Client: My target is the bacterial endolytic peptidoglycan transglycosylase RlpA: MVAAGGTAAIAKTEKGRASWYAMTSRTASGERANPNAMTAAHRRLKFGTRVKVTNKRNGRSVVVCINDRGPFVRGRIIDVTRAAAKELGFIRAGSVMVDVDVVGRETDGCA

My starting binder is this nanobody: QVQLVESGGGLVQAGGSLRLSCAASGFVSSISVTAWFRRAPGKEREFVAAITWDGGSTFYTDSVKGRFTISRDHAKNTVSLQMNSLRPEDTAVYYCAAFVRQRGEREDLRYWGQGTRVTVSA

Where do they meet?

Consultant: Mostly on the target's loops. Numbering each chain sequentially, binder V33, F47, A50, F59 and F99 surround target F72, while the binder's CDR3 loop runs along target S19 to S25 and reaches D68. All structures and effects here are computed, with no experimental confirmation. Each variant is compared with the template, the best design so far.

Client: Are the binder replacements E105->G and R110->K bad news for binding?

Consultant: Yes, very bad news in the prediction. E105 has no steady contact, but R110 rests against target M23, forms a backbone hydrogen bond with S25 and a salt bridge with D68. The variant has no reliable placement. Lysine may not reproduce arginine's geometry, or glycine may loosen the loop.

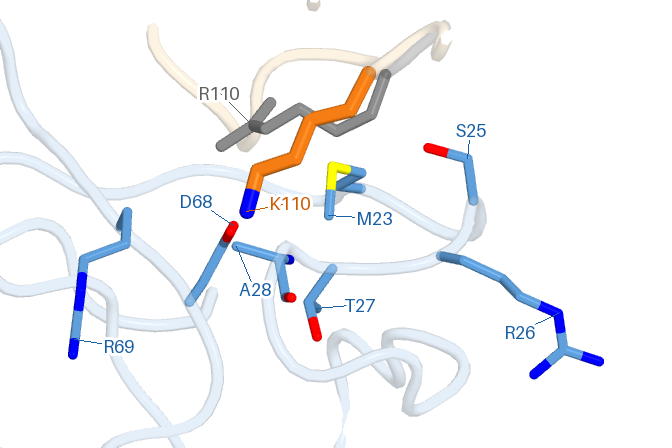
R110->K is overlaid on the template's pose near target M23, S25 and D68, with the old side chain gray, the new one orange and target residues blue. Here and below, any dashes link polar atoms that lie close in one sampled model; the text follows the consensus of the predictions, so the two can differ.

Client: With F59->Q and R110->Q, would the complex be more or less stable?

Consultant: Much less stable, as modelled, with no dependable pose. Binder F59 lies against target F72, V73 and R74. The glutamines remove both that aromatic ring and the charge facing target D68, so either loss could matter.

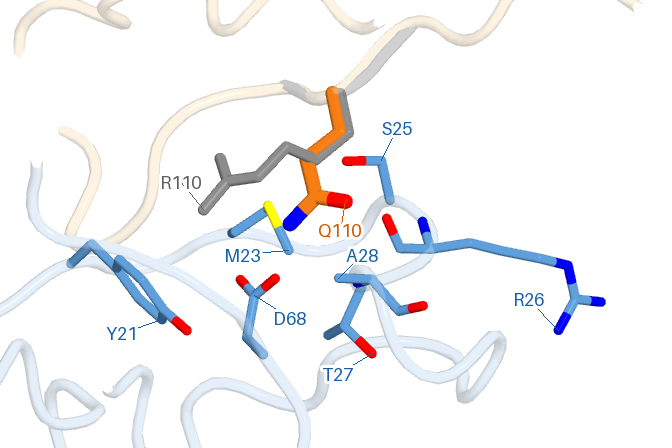
R110->Q is overlaid on the template's pose near target M23, S25 and D68.

Client: I need a binder at least as good as the template. Does A50->F with E107->Y clear that bar?

Consultant: No, it is predicted to fall far short. Binder A50 touches target F72, and E107 hydrogen-bonds to target T24. The new contacts are uncertain, but phenylalanine may crowd a space that suits alanine.

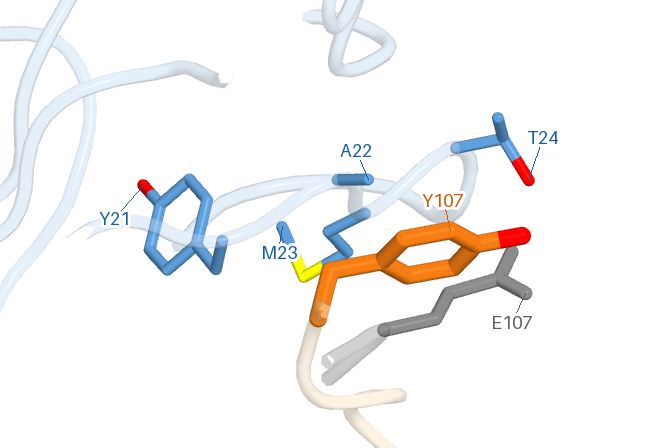
E107->Y is overlaid on the template's pose beside target M23 and T24.

Client: Compared with the template, do R101->D and R110->K improve binding?

Consultant: No, predicted binding declines sharply. Binder R101 sits near the like-charged target R76, so aspartate looks sensible, yet no convincing pose emerges. Disturbing the salt bridge from binder 110 may outweigh any benefit.

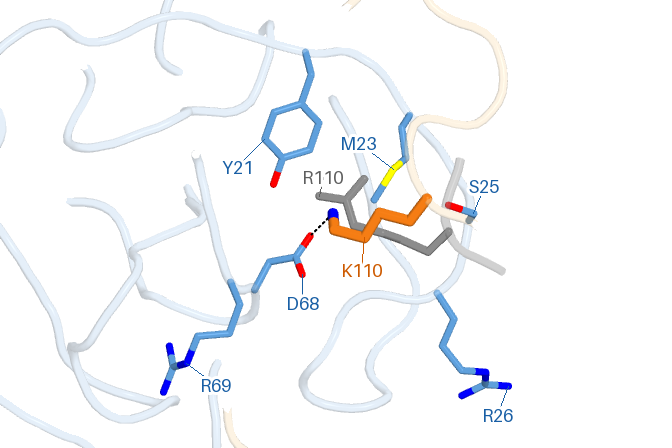
R110->K appears with target M23, S25 and D68.

Client: Is T52->M with R106->F an improvement?

Consultant: No, a large predicted regression, with no trustworthy pose. T52 only grazes target F72, but R106 hydrogen-bonds to target S19 and the backbones of W20, A22 and G94. Phenylalanine's side chain cannot donate hydrogen bonds, which may explain the loss.

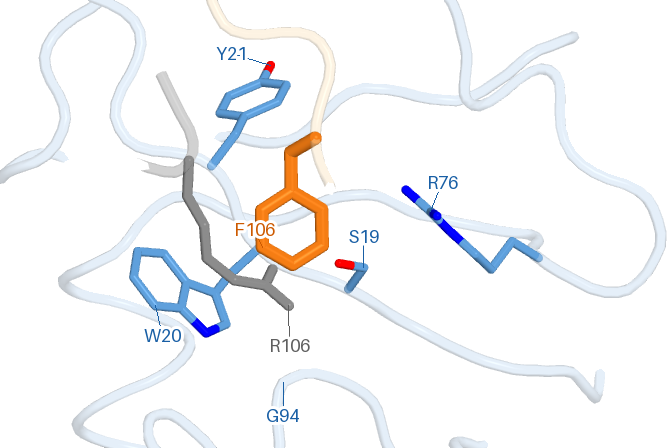
R106->F is overlaid on the template's pose near target S19, W20 and G94.

Client: True or false: F99->R with L109->T would outperform the template.

Consultant: False, they roughly tie in the prediction, so the template stays. Binder 99 exchanges packing on target F72 for a salt bridge with D79, perhaps an even trade. Binder 109 just brushes target S25 either way.

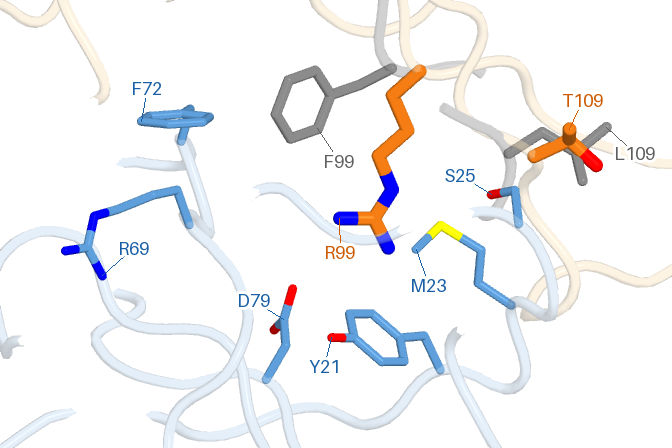
F99->R and L109->T appear with target S25, F72 and D79.

Client: Are D108->F and R110->H bad news for binding?

Consultant: Yes, predicted binding is weaker. F108 removes a negative charge near target D79 but only skims M23 and S25. H110 still touches target M23 but loses the bonds to S25 and D68, a plausible cause. Binder F37 also loses contact with target A28.

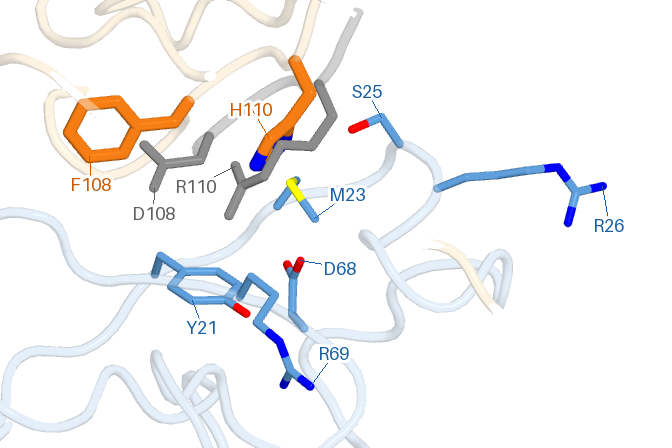
D108->F and R110->H appear with target M23, S25 and D68.

Client: Would A50->L and F59->Y make the complex more or less stable?

Consultant: Far less stable, by prediction. Both original residues touch target F72, and both replacements are larger. Crowding is plausible, though there is no reliable pose to show it.

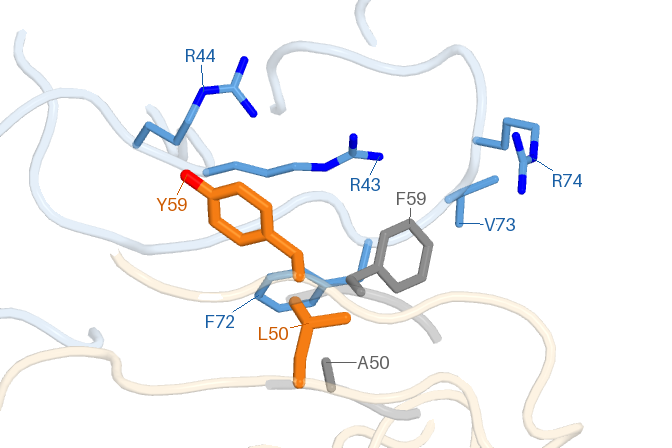
A50->L and F59->Y appear with target F72, V73 and R74.

Client: Does E107->P with R110->K at least match the template?

Consultant: No, it is computed to fall far short, and its placement is unresolved. Proline removes the side chain at a position that hydrogen-bonds to target T24 and constrains the backbone, while lysine again alters the partner of target D68. Either could be responsible.

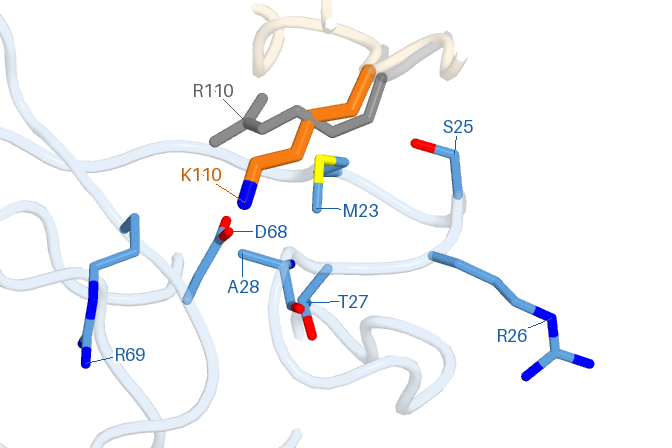
R110->K is overlaid on the template's pose near target M23, S25 and D68.

Client: Against the template, is binding improved by T52->W and R106->L?

Consultant: No, modelled binding drops steeply, leaving no clear pose. Leucine cannot make the side-chain hydrogen bonds that R106 offers around target W20, and tryptophan may be too bulky beside target F72.

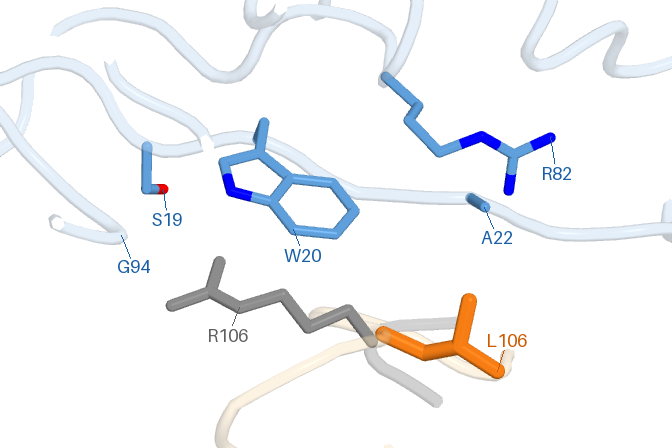
R106->L appears with target S19, W20 and G94.

Client: Does T52->Q with D108->V represent an improvement?

Consultant: Yes, a predicted improvement, and this variant becomes the template. Q52 hydrogen-bonds to the backbone of target F72, a residue threonine hardly reaches. V108 removes the like charge near target D79, packs against Y21 and M23, and pairs backbone to backbone with A22. Both replacements gain contacts, so neither takes sole credit.

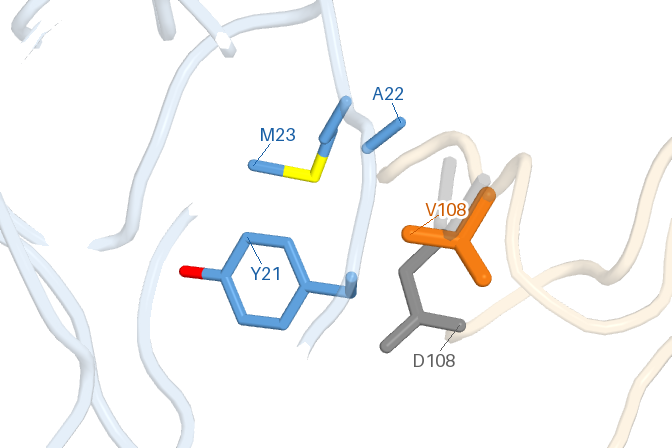
D108->V appears with target Y21, A22 and M23.

Client: True or false: adding E105->G and R110->K would beat this new template.

Consultant: False, it is expected to underperform. Binder 105 still has no steady contact, and K110 loses arginine's hold on target M23, S25 and D68. The pose shifts: binder R106 now bridges to target D68, while binder F37 and F47 lose target A28 and R69, respectively. Positive charge alone seems insufficient at 110.

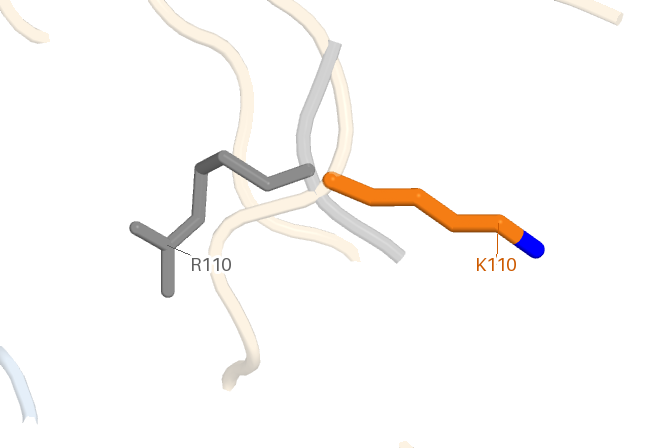
R110->K is shown with the template laid onto the variant's pose.

Client: Are T34->M and F99->R bad news?

Consultant: Yes, very bad news for predicted binding, with no credible pose. Binder T34 has no steady target contact, while F99 touches target F72. Since R99 is tolerated in the earlier tie, methionine may be disturbing the nanobody's own packing, but the contacts don't settle it.

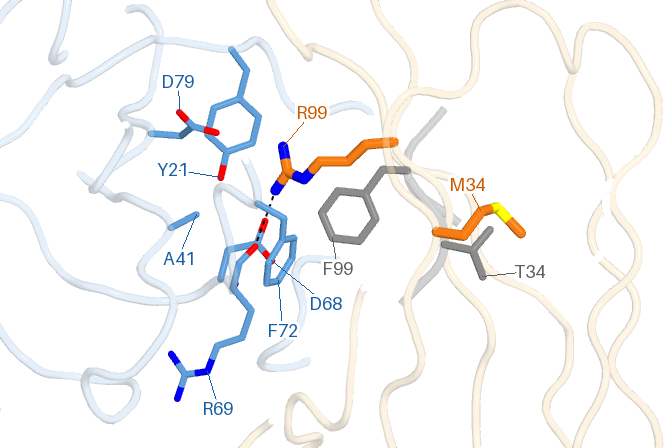
T34->M and F99->R appear with target Y21, F72 and D79.

Client: Would the complex be more or less stable with F59->H and R106->L?

Consultant: Much less stable, as computed, and the binder cannot be placed confidently. Histidine offers target F72 and V73 a more polar ring, and leucine lacks arginine's hydrogen-bond donors for the backbones of target W20 and G94. Both patches may suffer.

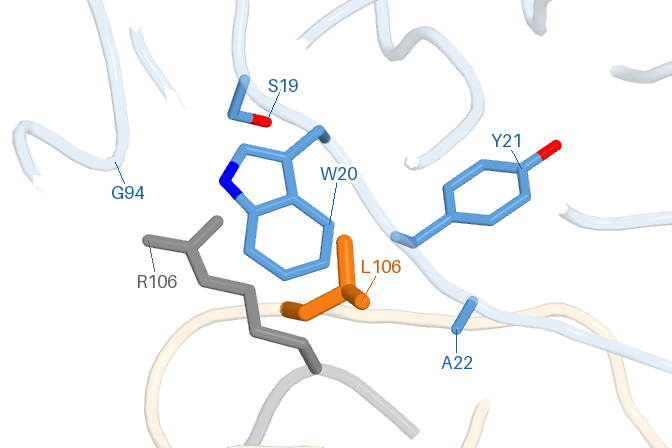
R106->L is overlaid on the template's pose near target W20, A22 and G94.

Client: Does F99->R with L109->T clear the bar set by the current template?

Consultant: Yes, it is predicted to surpass it by a wide margin and becomes the template. R99 again trades target F72 for a salt bridge with D79. Binder 109 remains peripheral, brushing target M23 and S25, and binder R106 loses its hydrogen bond to the target W20 backbone.

This pair only ties before Q52 and V108 are present. Perhaps removing binder D108 frees R99 from a competing negative charge, or Q52 compensates at target F72, but neither idea is tested separately.

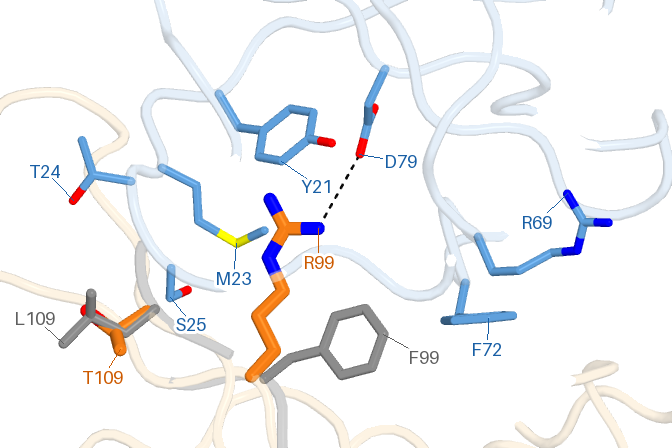
F99->R and L109->T appear with target M23, S25, F72 and D79.

Client: Compared with that template, do T58->D and F59->I improve binding?

Consultant: No, predicted binding is on a par, so neither is kept. D58 loses the backbone hydrogen bond to target R74. I59 keeps target F72 and exchanges V73 and R74 for R43. New contacts may compensate: binder A35 and F37 reach target F72, and binder E44 hydrogen-bonds to the backbone of target F47.

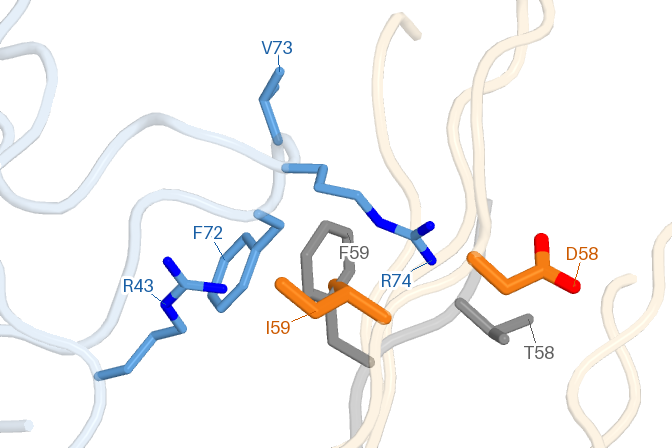
T58->D and F59->I appear with target R43, F72, V73 and R74.

Client: Which design is best overall?

Consultant: The one carrying T52->Q, F99->R, D108->V and L109->T. Its predicted binding is far better than the start's, with moderate confidence in the interface. Its sequence is: QVQLVESGGGLVQAGGSLRLSCAASGFVSSISVTAWFRRAPGKEREFVAAIQWDGGSTFYTDSVKGRFTISRDHAKNTVSLQMNSLRPEDTAVYYCAARVRQRGEREVTRYWGQGTRVTVSA

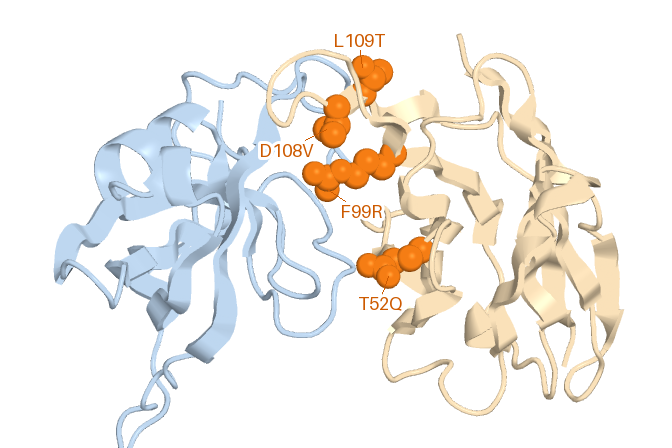
The final complex shows the target in pale blue and the binder in pale orange, with the replaced side chains as orange spheres.

Client: What does this target want from a binder?

Consultant: The predictions favor a hydrophobic cradle for target F72, built from binder V33, F47, a small A50 and F59, with isoleucine tolerated at 59 in one pairing. Binder Q52 adds a hydrogen bond at its edge. In CDR3, they favor a compact, uncharged V108 against target Y21 and M23, plus arginines: R106 against target W20 and G94, R110 paired with target D68, and R99 paired with target D79. That last one pays off in the company of binder Q52, V108 and T109.

They disfavor bulk at binder 50, more polar residues at 59, and every replacement tried at 106 or 110, even lysine at 110. Because the replacements all come in pairs, these preferences are inferences, and a pair that ties on one template can be worth revisiting on another.